# Minibinder mutations against a carboxypeptidase regulatory-like domain-containing protein

The target was a carboxypeptidase regulatory-like domain-containing protein from Chitinophagaceae.

Target sequence, possibly a single domain of the protein: MACSSGKKLHSSVPKQGISGKLLFASGNHMPMVGAPPNDPQPLKGTILVYEPTNLSQVTRMGDAPEYTAIHTRQIASVETDSSGTFSIALPPGAYSLFVKRNDHYYANLFDNNNNIALYTVEEGKLTTVKITVSTTAVY

Starting binder sequence: QAAASLAELRALAENGDFQRFRQLFPEGKRFIREESQRRRRENEGDGQYTFDELQEMMREFRRRLEQ

The two are predicted to dock like this:
Amino acid sequence: MACSSGKKLHSSVPKQGISGKLLFASGNHMPMVGAPPNDPQPLKGTILVYEPTNLSQVTRMGDAPEYTAIHTRQIASVETDSSGTFSIALPPGAYSLFVKRNDHYYANLFDNNNNIALYTVEEGKLTTVKITVSTTAVY
Amino acid sequence: QAAASLAELRALAENGDFQRFRQLFPEGKRFIREESQRRRRENEGDGQYTFDELQEMMREFRRRLEQ
Repeated sequence: MACSSGKKLHSSVPKQGISGKLLFASGNHMPMVGAPPNDPQPLKGTILVYEPTNLSQVTRMGDAPEYTAIHTRQIASVETDSSGTFSIALPPGAYSLFVKRNDHYYANLFDNNNNIALYTVEEGKLTTVKITVSTTAVY
Repeated sequence: QAAASLAELRALAENGDFQRFRQLFPEGKRFIREESQRRRRENEGDGQYTFDELQEMMREFRRRLEQ
């Protein structure tokens, strides 16, 4: 069989879509005296891209910004790398971004119309986002 | 509007029912919009807020009604 041609790889980041970082911030540590605050750390995980999703279109898991079901349509998914970085090409439009947890979904941003984690992709542009998953310390 | 009670407002805030809050309390909806704009002017924001921030704004609206 013929060998595939080599490749150069210049830009793997799309010209249009969403790009960003997924971070994890624990709610608390027991800080030592003089220790600096905890910085959010990169999180390797899955970003789920949905149609615009309103609070009336999800099933909440208790009082936290977590959900057991999302009743709008999933359009795409993308994995973050070891630096927490992700990117995905998308047509112009609006999208709600969720982070997949083991058995549920996380999103903790809401606009004035109860839309969840809503981001807009404009023609020919890359929307940059930062998504931080926060948890409460056990103790 | 004067149609909803403070007890109902408290329950909505505790349950995080922001959509119903905005429907039942038009002045509350206006308050959240204005407070969001004020906070954005003080800090760069995208007009999106966390669950805890929205609950705090609803509680602030309730406190102002109690004055």

All structures and binding outcomes described here came from computational prediction, and none was measured.

## T50I+F51Y

The first variant changed the junction between the binder's long loop and helix 4. Thr50 lay against target Asn108, and the backbone of Phe51 hydrogen-bonded to the same residue.

The pair gave a large predicted loss against the starting design, which remained the incumbent, the design to beat. The variant could not be placed reliably on the target. A threonine just before a helix often caps it with its hydroxyl, so isoleucine may have loosened this junction, but the two mutations were not separated.

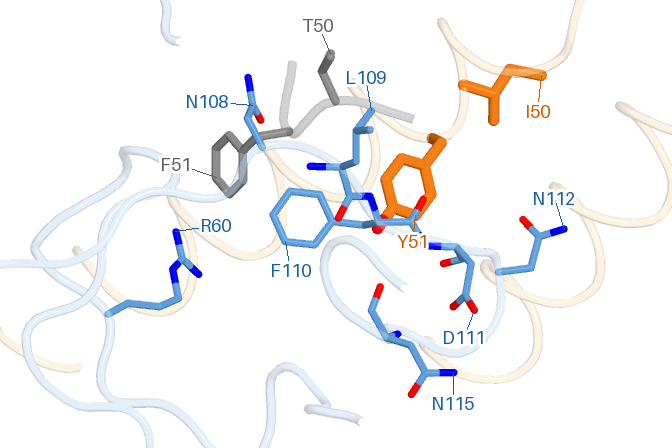
T50I+F51Y laid onto the earlier pose, with old side chains in gray, new ones in orange, and target Arg60, Asn108 to Asn112 and Asn115 in blue. These views use one predicted model apiece and draw its polar contacts as dashes; the text goes by what most predictions agree on, which may be fewer bonds.

## F18H+I32A

Phe18, in binder helix 2, only grazed target Leu55 and Asn114, while Ile32, in helix 3, just reached target Asn112.

Together the mutations were predicted to weaken binding, and they were dropped. No dependable bound arrangement emerged. Such marginal contacts hardly explained the loss; removing hydrophobic bulk may instead have disturbed the packing of the binder's own helices.

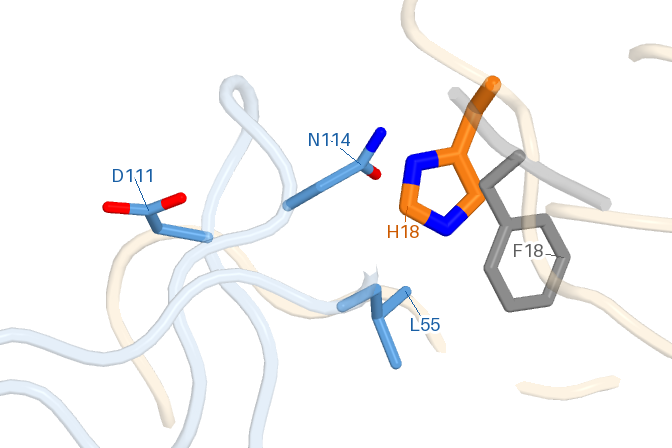
F18H superimposed on the earlier pose, near target Leu55, Asp111 and Asn114.

## Q19Y+F51W

Gln19, in binder helix 2, had faint contact with target Asn54, Ser56 and Asn114. It was mutated along with Phe51, whose backbone bonded to target Asn108.

Predicted binding was essentially unchanged, and the incumbent stayed. Tyr19 rested against target Asn114, and Trp51 kept the backbone bond while spreading over target Arg60, Asp63, Ala64, Pro65 and Phe110. Binder Phe18 gained contact with target Phe110, but binder Thr50 lost its packing against Asn108. The broader footprint brought no net benefit, perhaps because gains and losses offset each other.

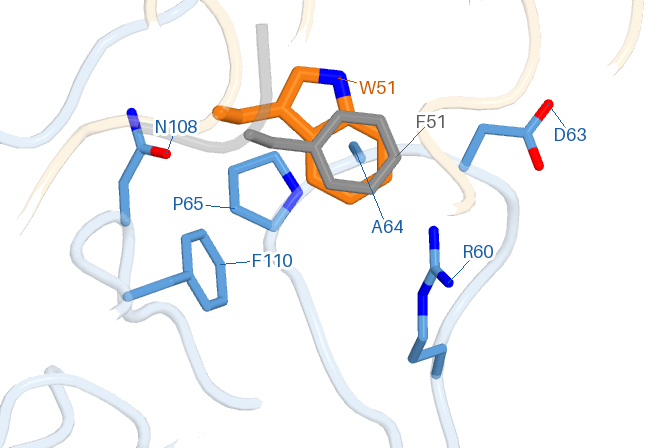
F51W among target Arg60, Asp63, Ala64, Pro65, Asn108 and Phe110.

## I32F+T50V

This variant enlarged binder Ile32, at the edge of target Asn112, and removed the hydroxyl of binder Thr50, which leaned on target Asn108.

It was expected to reduce affinity sharply and was set aside, having yielded no trustworthy complex. Valine nearly matches threonine in shape but cannot cap a helix through its side chain, which fitted a role for the hydroxyl. Crowding by Phe32 was also possible.

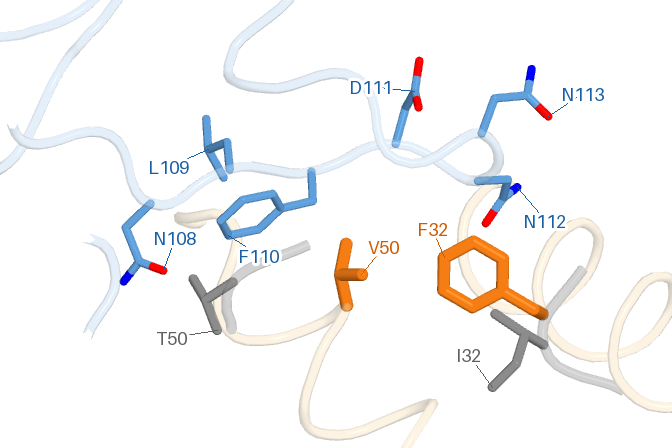
I32F+T50V laid onto the earlier pose, with target Asn108 to Asn113.

## G16A

Gly16, in the turn after binder helix 1, hydrogen-bonded through its backbone to target Arg60.

Alanine made no appreciable difference to predicted binding and was not adopted. The backbone bond persisted, suggesting that the turn could accommodate a methyl group but had little use for it.

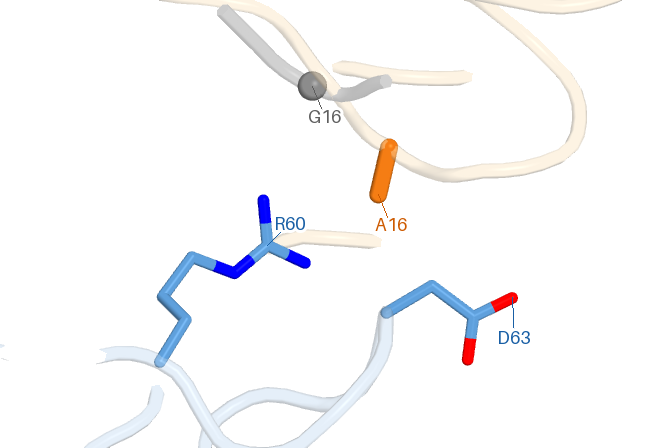
G16A beside target Arg60 and Asp63.

## Y49L

Tyr49, in the binder's long loop, shared a backbone-to-backbone hydrogen bond with target Phe110.

Leucine produced a large predicted gain, and this variant became the incumbent. The backbone bond remained, and the new contacts appeared elsewhere: binder Arg22 bonded to the backbone of target Asp111, and binder Arg33 settled against target Asn112. A smaller, nonaromatic side chain may have let helices 2 and 3 seat more closely, although the contacts at position 49 did not themselves explain the gain.

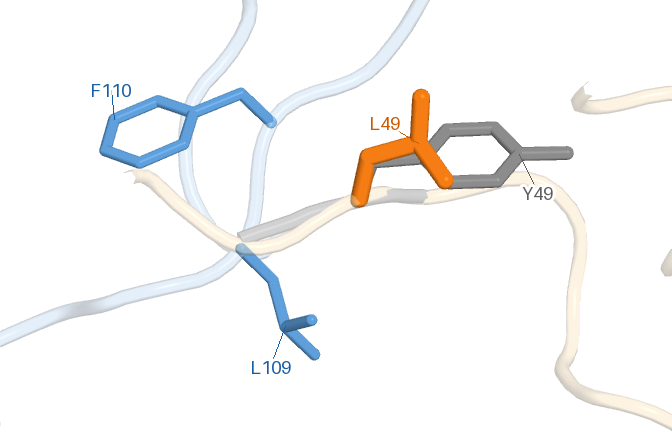
Y49L with target Leu109 and Phe110.

## F51H

In the Y49L incumbent, binder Phe51 lay against target Asp63 and kept its backbone bond to target Asn108.

Histidine was predicted to strengthen binding greatly and was carried forward with Y49L. His51 retained the Asn108 bond and added one to the backbone of Asp63, while binder Gly16 lost its bond to target Arg60. A compact ring able to hydrogen-bond probably suited this polar target loop better than phenylalanine or bulky tryptophan did.

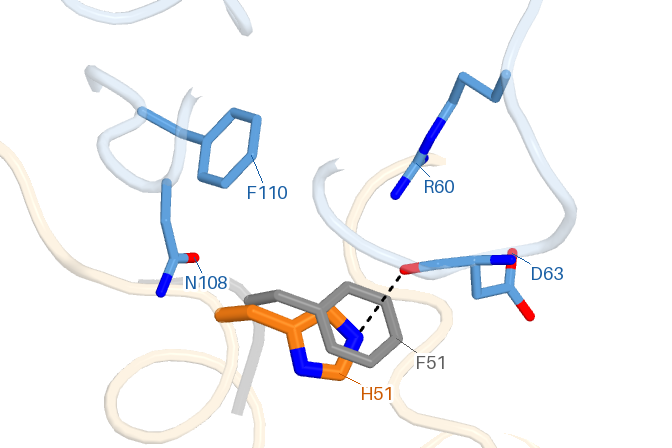
F51H with target Arg60, Asp63, Asn108 and Phe110.

## N15H

Asn15, at the end of binder helix 1, by now only brushed target Asp63.

With histidine, predicted affinity held level, so the incumbent was retained. His15 made equally slight contact, suggesting that this side chain contributed little to the interface.

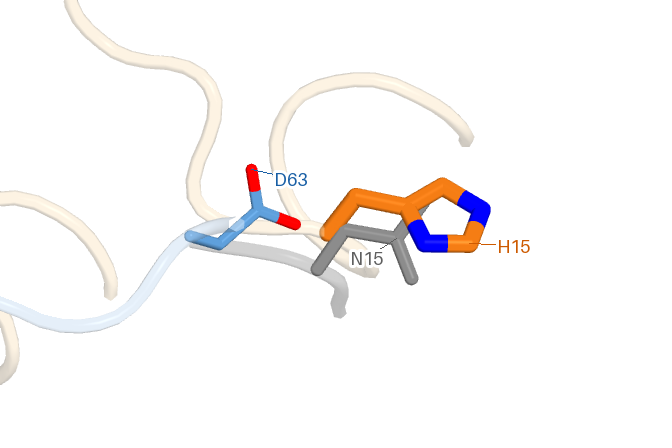
N15H near target Asp63.

## D46N

Asp46, in the binder's long loop, sat at the fringe of target strand residues Leu118 and Tyr119.

The neutral amide brought a predicted loss and was discarded. Asn46 nevertheless formed a hydrogen bond to the backbone of Leu118, so the contacts did not account for the result. The aspartate's charge may have helped to hold the binder loop in shape.

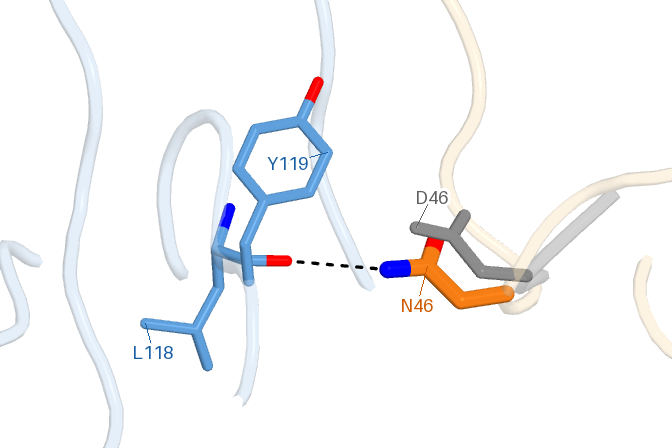
D46N alongside target Leu118 and Tyr119.

## D17N

Asp17, in the turn before binder helix 2, placed its negative charge near that of target Asp63.

Replacing it with asparagine was neutral for predicted binding, and the incumbent stood. Asn17 had no consistent partner on the target. Any repulsion between the two aspartates had probably been minor.

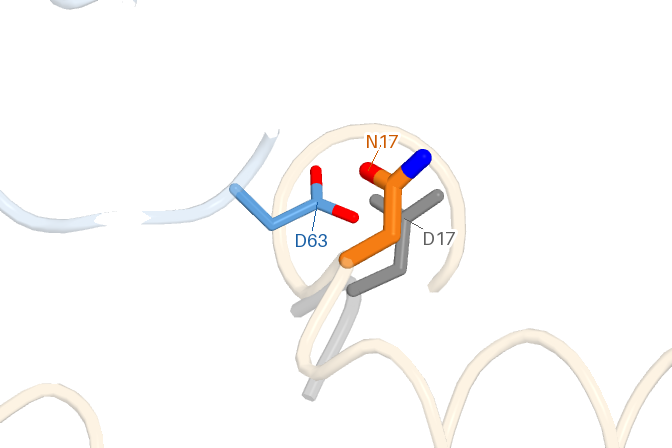
D17N and target Asp63.

## R22E

Arg22, in binder helix 2, engaged three target residues: it bonded to the backbone of Asp111, lay against Asn112 and bonded to Asn114.

Reversing the charge was expected to reduce affinity severely, and arginine was kept. Glu22 preserved only the Asn114 bond. Binder His51 gained contact with target Pro65, but binder Phe18 came away from target Phe110, and binder Gln48 lost a bond to the backbone of target Ala117. Glutamate cannot donate hydrogen bonds to backbone carbonyls and may have been repelled by Asp111, shifting the wider interface.

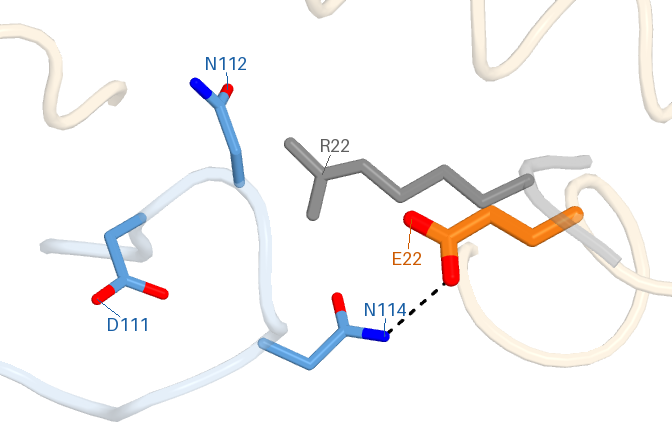
R22E with target Asp111, Asn112 and Asn114.

## L54V

Leu54, in binder helix 4, made hydrophobic contact with target Phe110.

A large predicted loss followed the change to valine, which was not retained. The binder's position on the target became uncertain. Valine is shorter and less suited to helices, so it may have failed to reach the ring or destabilized helix 4.

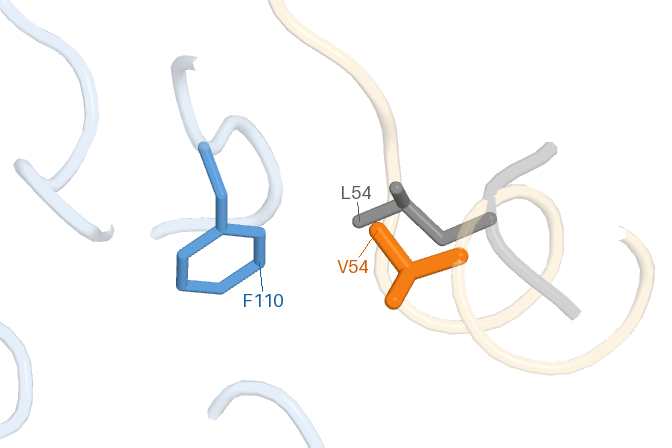
L54V next to target Phe110.

## Q48V

Gln48, in the binder's long loop, nestled among target Leu109, Phe110, Asp111, Ala117 and Leu118, hydrogen-bonding to the backbones of the last two.

Valine was predicted to weaken binding drastically, leaving the incumbent in place. No reliable binding mode was found. The site probably required glutamine's reach and its amide, and valine offered neither.

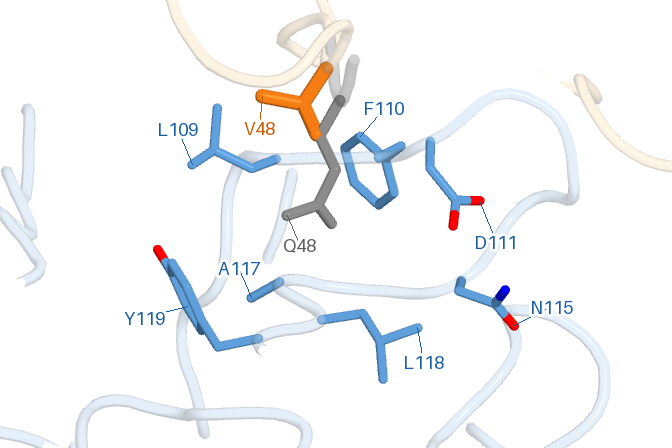
Q48V among target Leu109, Phe110, Asp111, Asn115, Ala117, Leu118 and Tyr119.

## N15S+R22K

Binder Asn15 skimmed target Asp63, whereas binder Arg22 held target Asp111, Asn112 and Asn114.

The two mutations were expected to enhance affinity, and both joined Y49L+F51H in the incumbent. Ser15 stayed peripheral. Lys22 kept arginine's contacts and added a bond to the backbone of Asn112. That target residue also gained packing and a backbone hydrogen bond from binder Lys29, while losing its bond to binder Ser36. The contacts suggested that the more compact cation fitted this loop better, but R22K was never tested alone.

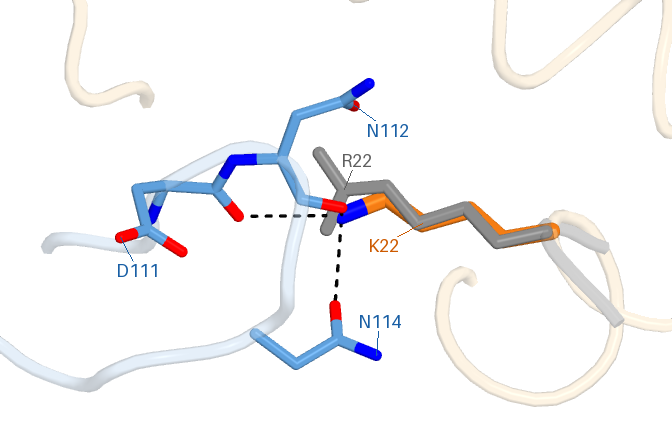
R22K with target Asp111, Asn112 and Asn114.

## R33Y+Q48E

Arg33, in binder helix 3, rested on target Asn112. Binder Gln48 still contacted target Leu109 to Asp111 and bonded to the backbones of Ala117 and Leu118.

This combination was rejected after a large predicted loss, and its bound geometry was unresolved. Glutamate has glutamine's length but lacks its hydrogen-bond donor and would have brought negative charge near Asp111. That was a plausible cause, though R33Y may have contributed.

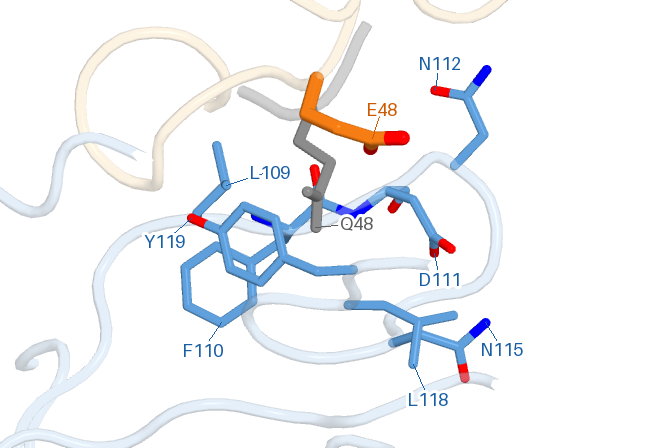
Q48E with target Leu109 to Asn112, Asn115, Leu118 and Tyr119.

## F18R

In this incumbent, Phe18 of binder helix 2 sat against both Leu55 and Phe110 of the target.

Arginine was predicted to weaken binding substantially and went no further. The variant had no convincing placement, probably because a charged group was costly to bury against two hydrophobic side chains.

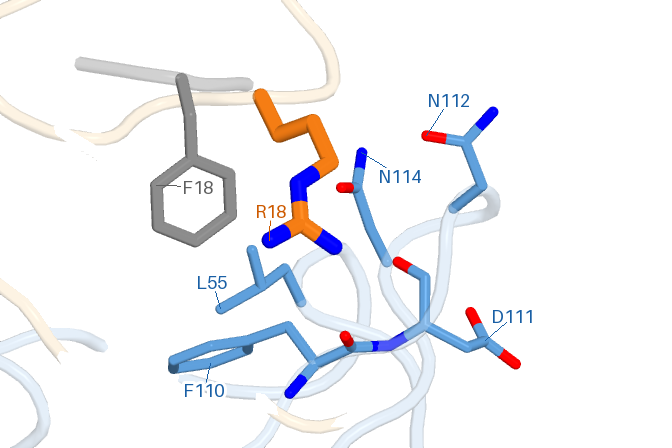
F18R overlaid on the earlier pose, with target Leu55, Phe110, Asp111, Asn112 and Asn114.

## L49M

Binder Leu49 maintained the long loop's main-chain hydrogen bond with target Phe110.

Methionine left predicted affinity about where it was, and leucine stayed. The same bond formed, consistent with a position that accepted either nonaromatic hydrophobic side chain more readily than tyrosine.

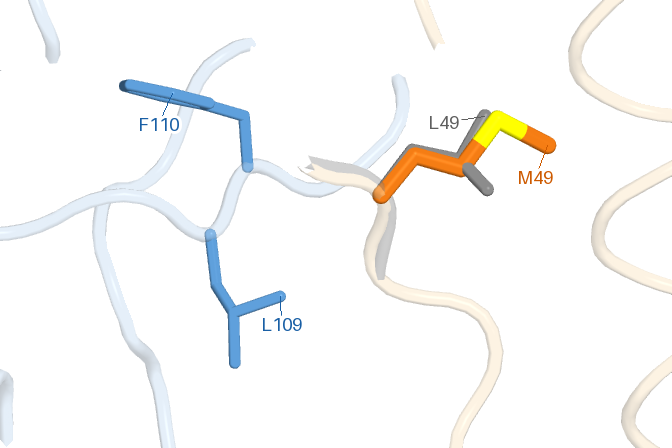
L49M beside target Leu109 and Phe110.

## K29M+T50V

Lys29, in binder helix 3, lay against target Asn112 and bonded to it through its own backbone. Binder Thr50 now had only glancing contact with target Asn108, Leu109 and Phe110.

The outcome was a large predicted loss, and the incumbent was unchanged. No well-defined complex resulted. Every variant lacking Thr50 had fared similarly, supporting a structural role for its hydroxyl, but each carried a second mutation that could have been responsible.

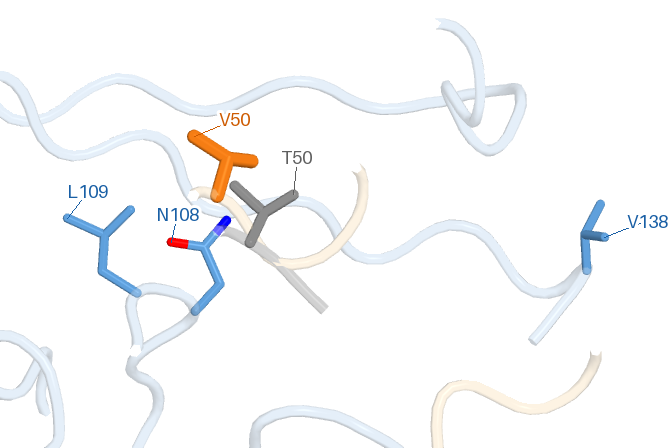
T50V with target Asn108, Leu109 and Val138.

## N15S+R22K+Y49L+F51H

The best design carried these four mutations. It showed a large predicted gain over the starting binder, and its interface was modelled with confidence.

Final binder sequence: QAAASLAELRALAESGDFQRFKQLFPEGKRFIREESQRRRRENEGDGQLTHDELQEMMREFRRRLEQ

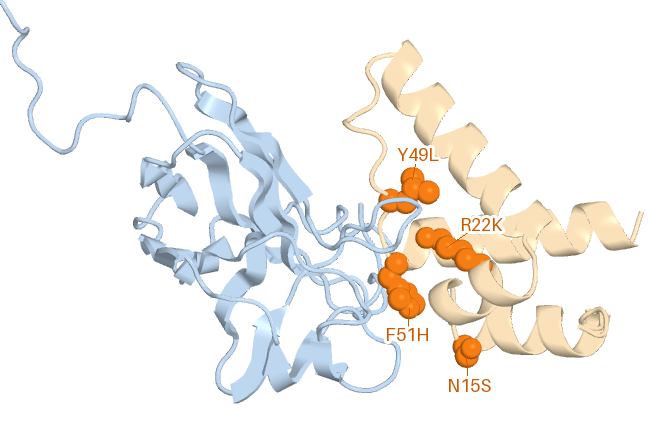
The whole final complex, with the target in pale blue, the binder in pale orange and the N15S+R22K+Y49L+F51H side chains as orange spheres.

## What the predictions favored

The predictions favored a binder that followed the target loop from Asn108 into the strand at Leu118, bonding extensively to its backbone. Binder position 48 did best as glutamine, whose neutral amide reached target Ala117 and Leu118. Position 49 bonded through its main chain and preferred leucine or methionine to tyrosine. Histidine at 51 linked target Asn108 and Asp63.

Around target Asp111, Asn112 and Asn114, the preference was for a positive hydrogen-bond donor at binder position 22, with lysine ahead when paired with Ser15. Binder Lys29 and Arg33 also flanked Asn112. The hydrophobic contacts came from binder Phe18 and Leu54 on target Phe110, with binder Phe18 and Gln19 also covering target Leu55.

The predictions argued against a negative charge at binder position 22, arginine at 18, valine at 48 or 54, and asparagine at 46. Replacing Thr50 or placing glutamate at 48 also looked risky, although that evidence came only from paired mutations. The single mutations at binder positions 15 to 17 made little difference, and the added aromatic bulk at 19 and 51 widened the contact surface without a predicted gain.